# A minibinder against Legionella 4-hydroxybenzoate synthetase

A tryptophan on a helix of 4-hydroxybenzoate synthetase from Legionella offered its broad indole ring to a 64-residue minibinder. Every structure and binding effect described here was inferred by computation, and none was observed experimentally.

Target sequence: MPPNPDSLLKVNSEPPSGLTCWINSTDSLTEQLKTQTGDACLQLLRQEWCLPNWWDKQVLHIQDKWVMHREILMHSHQYTCWYARTIVPEKSYKNNACFFNRLNKEPLTNLIFNNSSVERVSFIRYPITSETIEYYWLEDFMHQHQLVLWARLAEYKIHAVDSFYLLELLLPDLLECAV

Starting binder sequence: VSDELLEFIRELDPEMRRAIKKIFTKNGSKRVRFGGSHSYDFTPEEVEAILDFFESDDDDFFRR

Modelled complex:
């Protein structure tokens, strides 16, 4: 069954006005959260090597045999503000092991920002709904059955060569914790 | 059941199967969206075939 190439997920849907500064941020979301609320706390959900899943292959076009998935929640006080998934192809990891090994001790934002070796080469923002695969990566308490959430998907390159990817799913609590 | 549908099913990991099952059953949609601009539209027959495959595997797992 081939994909339907005519399907359109319209980017012209408008996010809530309070979400705009988060969706469109060109800076560290984590530093923005700390600045606005006084607290940002990372919870590691899972970090493992695995075969690229169907989504990794279709969306990211990963051809490596292995990828590292790192999944986290970012909290502020009692709020759960976003879910994030980092996808690192095996070749990127092997070529940059010292860089990626820092993820054992530090949040990803520390590796990316203020680092001239890392460039964001692609960035999209899109709505996710109950028809979207990514919606179901979230537990019920995360999405709270909200009909539309917003995603940020970025590709980064290290030394202009080795790609890795960050998906951020902005959760309903983010609007509650942002003053 | 077409060869393309069988190939699609074979490539689905458990996380993807759970998501697609929820789209088809809880949401009731025959359209699966992903990664911004991508989507697949399934016929009712294809949805039924996919769900039958998923339930066959789930039955074996949960029959303990």

That tryptophan, Trp54, was surrounded by binder Phe8, Leu12, Met16, Phe34 and Tyr40. The binder's second helix lay across target Ile133 and Tyr136, while its first strand formed backbone hydrogen bonds with target Glu131 and Ile133. At each step a script changed the incumbent, the best binder so far, and changes were carried forward only when the calculation favored them.

## The strands and the second helix

Step 1 combined F34M, Y40D and F42Y, and the design was predicted to bind far worse. On the binder's strands, Met34 kept target Trp54 and Ile133 but lost Val59, and Asp40 gave up target Met1 and Trp54. Binder loop residue Tyr42 also left Met1, and the pose shifted. Trading nonpolar cover for a carboxylate near Trp54 was a plausible cost, though no change was isolated.

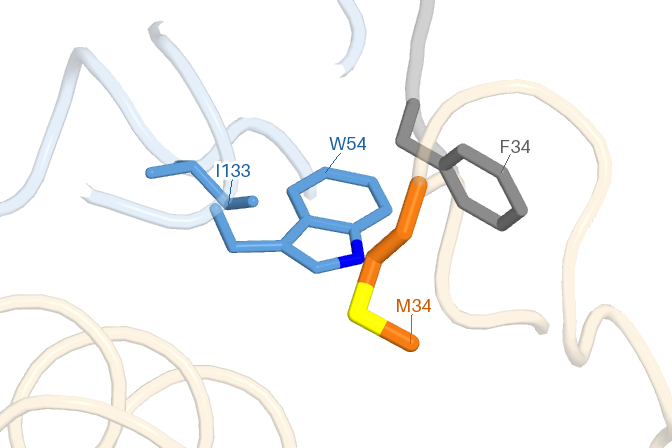
F34M beside target Trp54 and Ile133, with the old binder laid onto the new pose, the old side chain gray, the new one orange and target residues blue. Here and below, any dashes link polar atoms that lie close in one sampled model; the text follows the consensus of the predictions, so the two can differ.

In step 2, A19S on the second helix left predicted binding about the same. Serine kept alanine's contact with target Ile133, hydrogen-bonded to its backbone and reached Tyr136. The new bond may only have repaid the cost of taking a hydroxyl out of water.

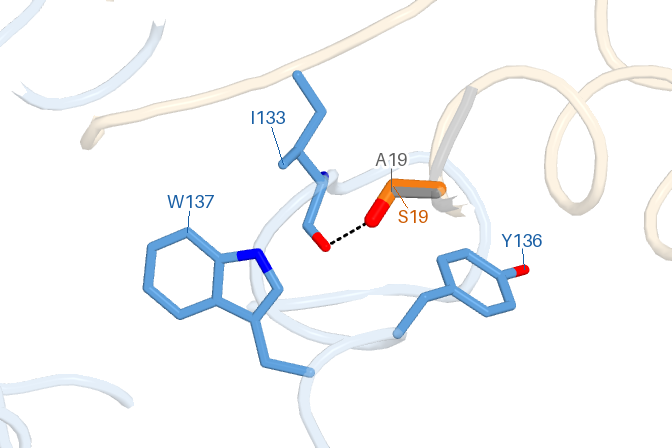
A19S with target Ile133, Tyr136 and Trp137.

Step 3, N27H, was neither favored nor disfavored by the calculation. At the end of the second helix, histidine still touched target Ser130 but hydrogen-bonded to Glu131 instead of Ser130, apparently an even exchange.

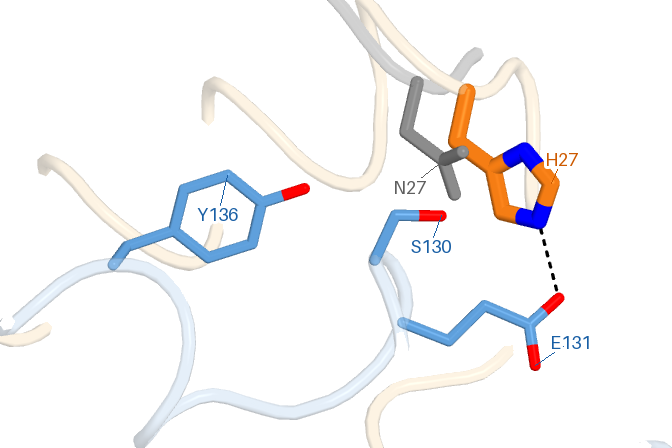
N27H near target Ser130, Glu131 and Tyr136.

With R33S in step 4, the design was expected to bind about as well. This first-strand position lost its salt bridge to target Glu131, gained a hydrogen bond to Thr132 and kept its backbone bonds to Glu131 and Ile133. The main chain seemed to matter more than the charge.

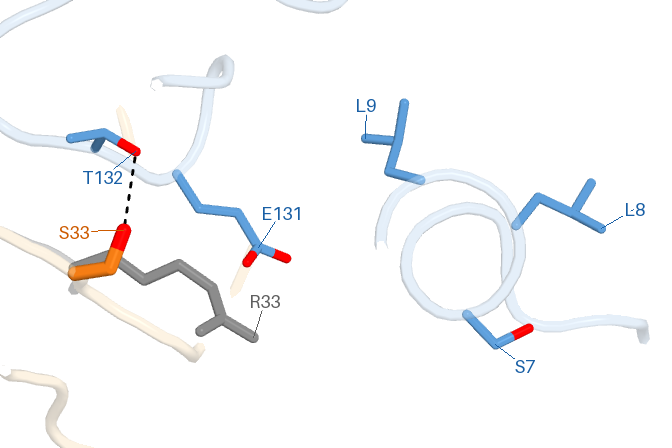
R33S beside target Leu9, Glu131 and Thr132.

Step 5 brought E15R, R33Y and S37P, which were strongly disfavored by the calculation. On the second helix, Glu15 had formed a salt bridge with target Arg85 and a hydrogen bond with Asn53. Arginine paired with target Glu71 instead, but sat near the positive Arg46 and Arg85. Binder Tyr33 preserved the backbone bonds, and Pro37 only grazed the target. Charge repulsion or a loop stiffened by proline could have been responsible.

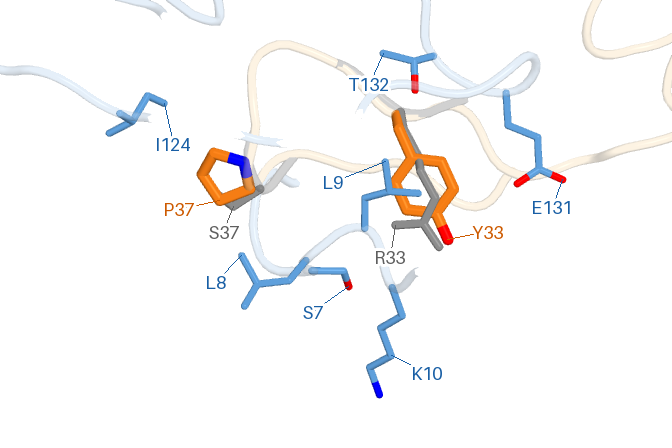
R33Y and S37P with target Ser7, Leu8, Leu9, Ile124, Glu131 and Thr132.

## The rim and the edges of the nonpolar patch

E4H, in step 6, made no clear difference to predicted binding. Neither side chain at this first-helix position held a steady contact with the target. Elsewhere, binder Arg18 gained a hydrogen bond to the backbone of target Tyr136, without evident benefit.

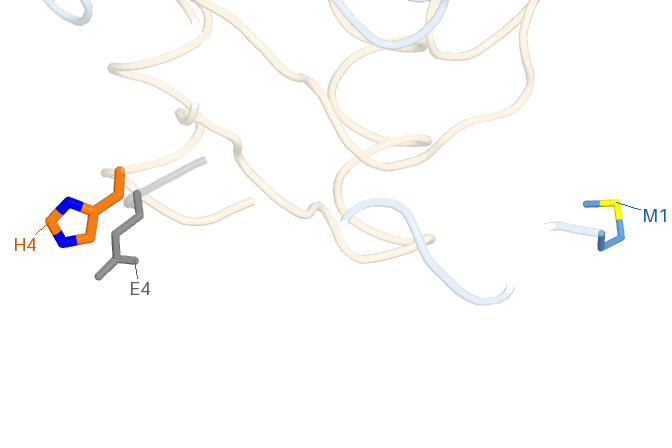
E4H shown with target Met1.

Step 7 tried E15D, and the design was predicted to bind about as well as the incumbent. The shorter acid lost its contacts with target Asn53, Arg85 and Trp137, but also escaped the like charge of Glu71. Either these effects offset each other or they were worth little.

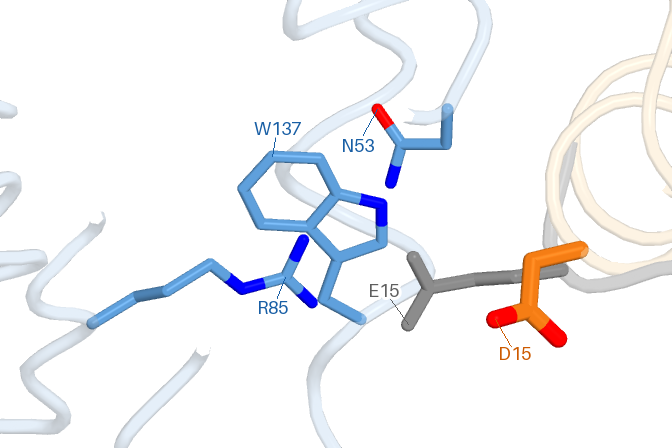
E15D with target Asn53, Arg85 and Trp137.

The calculation was indifferent to R31Y in step 8. On the first strand, arginine had rested against target Glu131, whereas tyrosine merely brushed Glu131 and Ser7, suggesting that the original contact was dispensable.

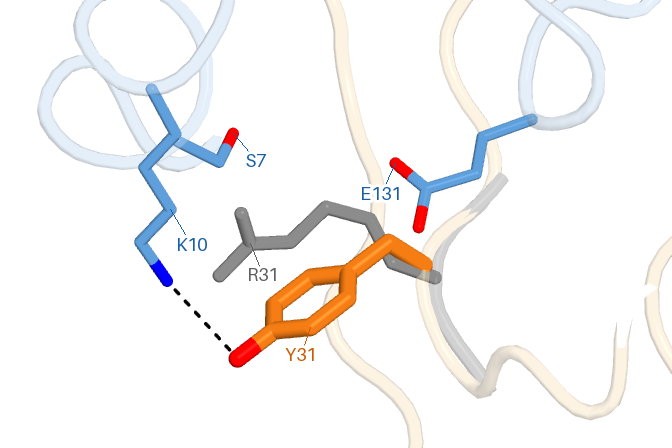
R31Y near target Ser7, Lys10 and Glu131.

Step 9 joined K22N, R33S and S37Q, with little change in expected binding strength. On the second helix, Asn22 lay against target Tyr136 as lysine had. Binder Ser33 again replaced a salt bridge with hydrogen bonding while holding the backbone pairing, and loop residue Gln37 scarcely reached target Pro3 and Asn4.

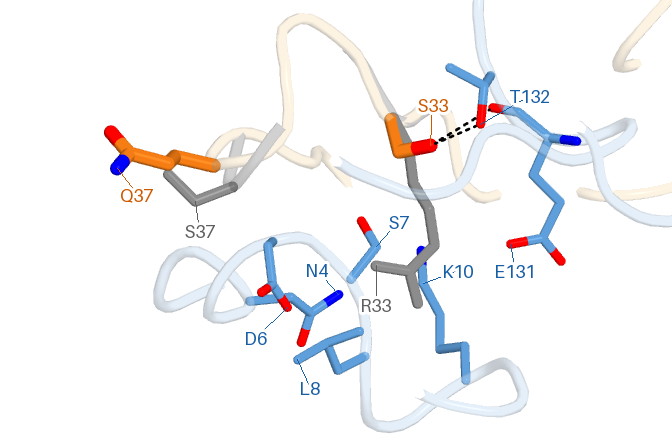
R33S and S37Q with target Asn4, Ser7, Glu131 and Thr132.

In step 10, E4L, L5V and V32M gave a binder of similar predicted strength. Both first-helix positions stayed clear of the target. On the first strand, methionine kept valine's contact with target Ile133 and extended to Trp54, but the combination gained nothing discernible.

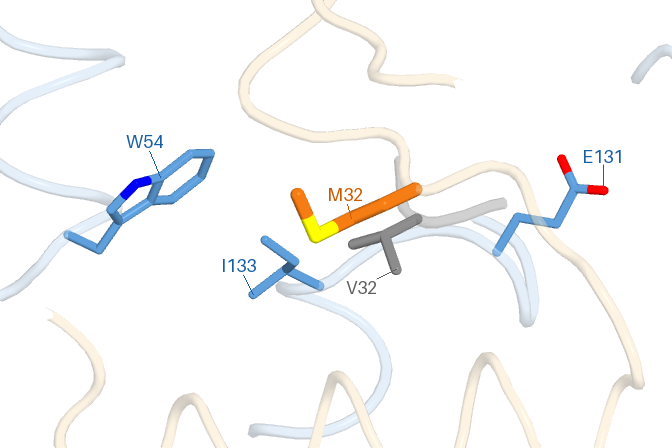
V32M beside target Trp54, Glu131 and Ile133.

Step 11 introduced E11R, F42H and E46Q, and the result was expected to be a weaker binder. Arg11 on the first helix lost a faint contact with target Trp54, while the third helix's position 46 stayed off the interface. The more polar His42 lost phenylalanine's contact with target Met1. That contact had also vanished in step 1, making it a suspect, although other changes accompanied it both times.

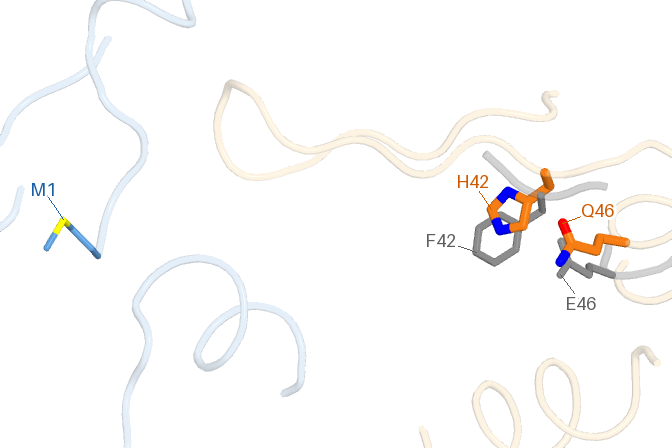
F42H and E46Q shown with target Met1.

E4Y, in step 12, was predicted to bind no better and no worse. Like histidine and leucine before it, tyrosine found no lasting partner on the target. The starting design remained the incumbent.

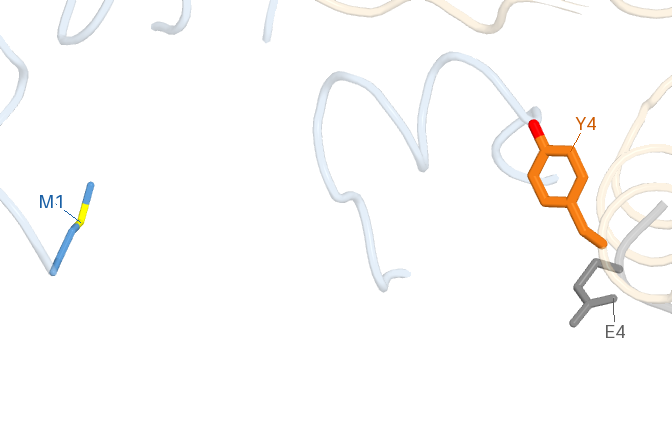
E4Y shown with target Met1.

## Around target Trp54 and Ile133

Step 13 combined K22N, Y40I and D57H, and the design was predicted to bind better. On the second strand, Ile40 let go of target Met1 but, unlike the earlier aspartate, kept a nonpolar surface against Trp54. Binder Asn22 still touched target Tyr136, and loop residue His57 made no steady contact. Binder Arg64 newly formed a salt bridge with target Glu48 and lay against Arg46 despite their like charges. K22N had appeared in a neutral combination, which hinted at the other changes without isolating either. All three entered the new incumbent.

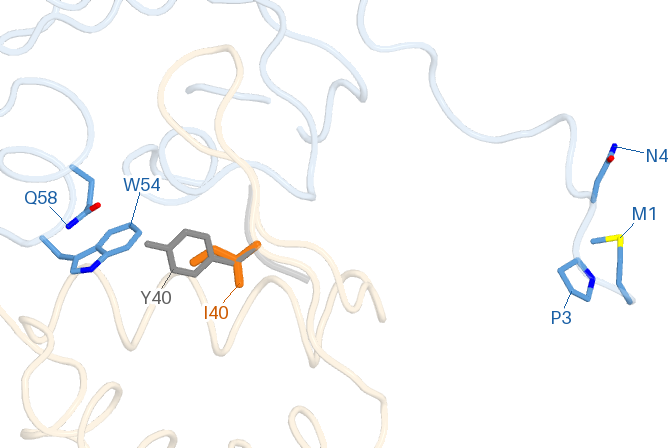
Y40I among target Met1, Pro3, Asn4, Trp54 and Gln58.

In step 14, M16T was favored by the calculation and carried forward. On the second helix, methionine had spanned target Trp54 and Ile133, whereas threonine touched only Trp54. Binder Glu15 also recovered its hydrogen bond to target Asn53. A shorter, less flexible side chain may have let the helix settle more comfortably, though the contacts did not fully explain the gain.

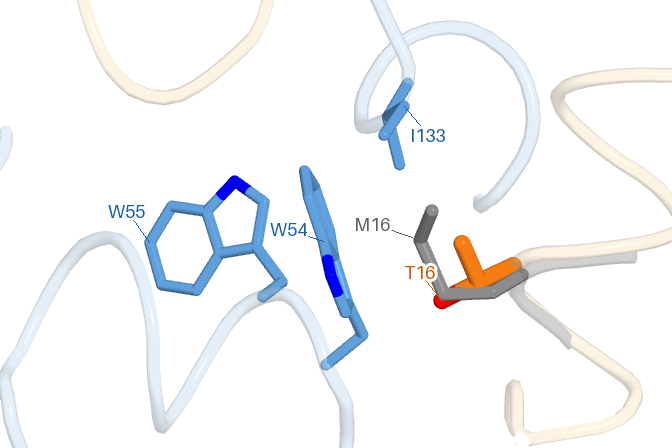
M16T beside target Trp54, Trp55 and Ile133.

Step 15 applied A19S to this incumbent, and predicted binding hardly moved. Serine again hydrogen-bonded to the backbone of target Ile133, but lost the contact with Tyr136 that alanine now made. Either small residue appeared to fit.

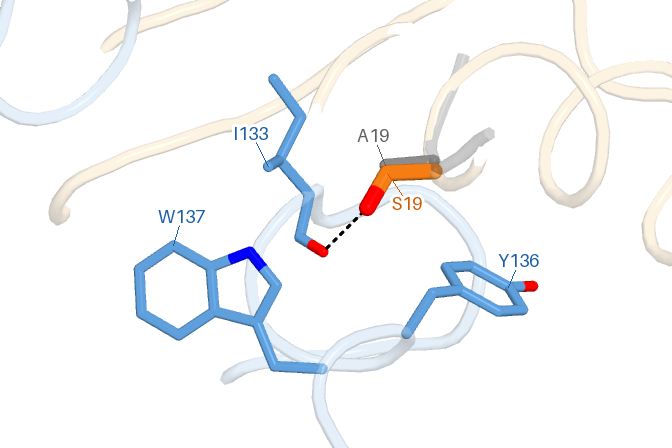
A19S with target Ile133, Tyr136 and Trp137.

T16L, A19F and K26V, in step 16, were expected to make a much weaker binder. Along the second helix, Leu16 reached target Ile133 as well as Trp54, Phe19 added target Trp137, and Val26 made no steady contact. Binder Asp13 and Glu15 both lost hold of target Asn53. The added bulk may have wedged the start of the helix away, but the blame could not be divided.

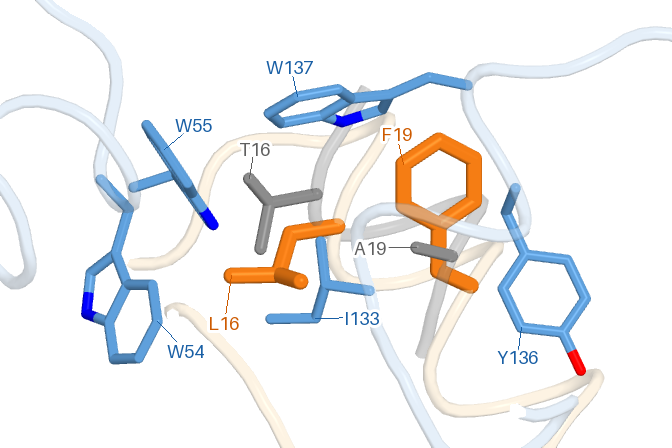
A19F and T16L with target Trp54, Trp55, Ile133, Tyr136 and Trp137.

## The loops and the paired strand

Step 17 made D13L, A19V and S29D, and the design was predicted to bind far worse. Binder Leu13 touched target Leu51 and Asn53 but lacked the hydrogen bond that aspartate had by then formed with the backbone of Trp54. In another loop, Asp29 replaced a hydrogen bond to target Glu131 with a clash of negative charges. Binder Val19 kept alanine's partners, while Glu15 lost its bonds to target Asn53 and Arg85. Since step 7 had tolerated that loss, the loop changes or valine's bulk seemed likelier causes.

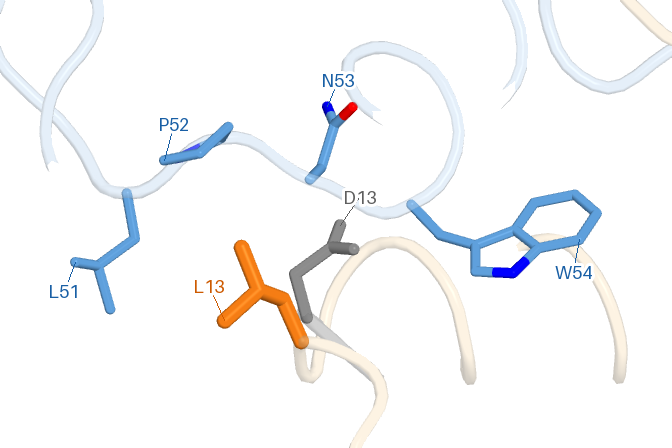
D13L beside target Leu51, Pro52, Asn53 and Trp54.

In step 18, R33S was again neither favored nor disfavored, and the incumbent stood. Serine surrendered the salt bridge, touched target Leu9 and hydrogen-bonded to Thr132 and the backbone of Glu131. The main-chain pairing survived, as it had with every side chain tried there.

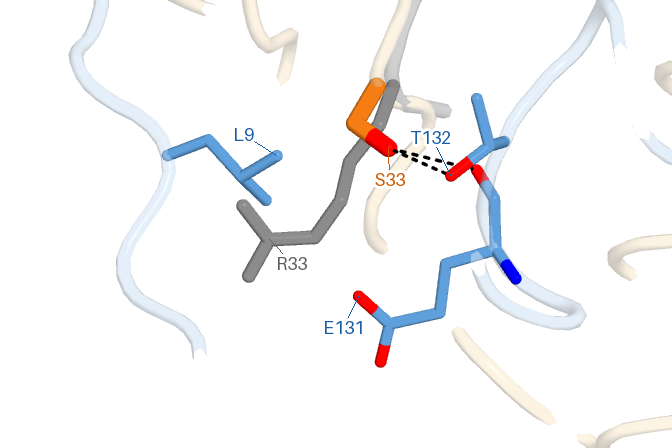
R33S with target Leu9, Glu131 and Thr132.

## The whole interface

The best design came from step 14 and carried M16T, K22N, Y40I and D57H. It was predicted to bind better than the start, with a confidently modelled interface.

Final binder sequence: VSDELLEFIRELDPETRRAIKNIFTKNGSKRVRFGGSHSIDFTPEEVEAILDFFESHDDDFFRR

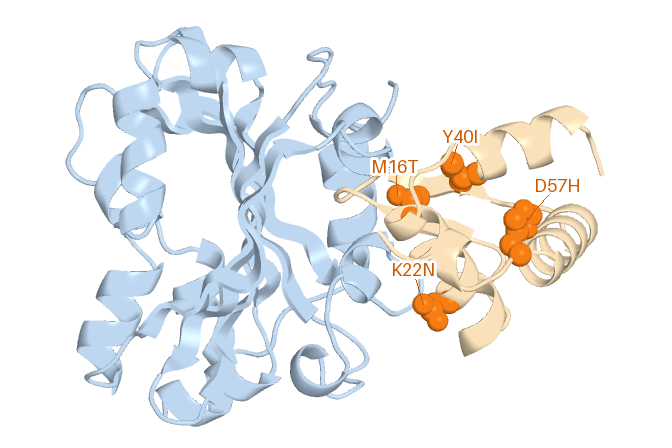
The final complex, with the target pale blue, the binder pale orange and side chains that differ from the start as orange spheres.

The predictions favored a largely nonpolar center, with binder Phe8, Leu12, Thr16, Phe34 and Ile40 around target Trp54, and binder Ala19, Ile23, Val32 and Phe34 over Ile133. Compact residues suited the second helix: threonine over methionine at 16, and alanine or serine at 19. Position 33 needed no long side chain to pair with the target's backbone, and positions 4, 27 and 31 tolerated the substitutions tried.

The favored design also kept the hydrogen-bonding Asp13 and Ser29 in its loops. The features to avoid, each inferred only from combined changes, were bulk at 16 and 19, leucine at 13, an acid at 40, loss of phenylalanine at 34 or 42, a positive charge at 15 near target Arg46 and Arg85, and a negative charge at 29 beside target Glu131.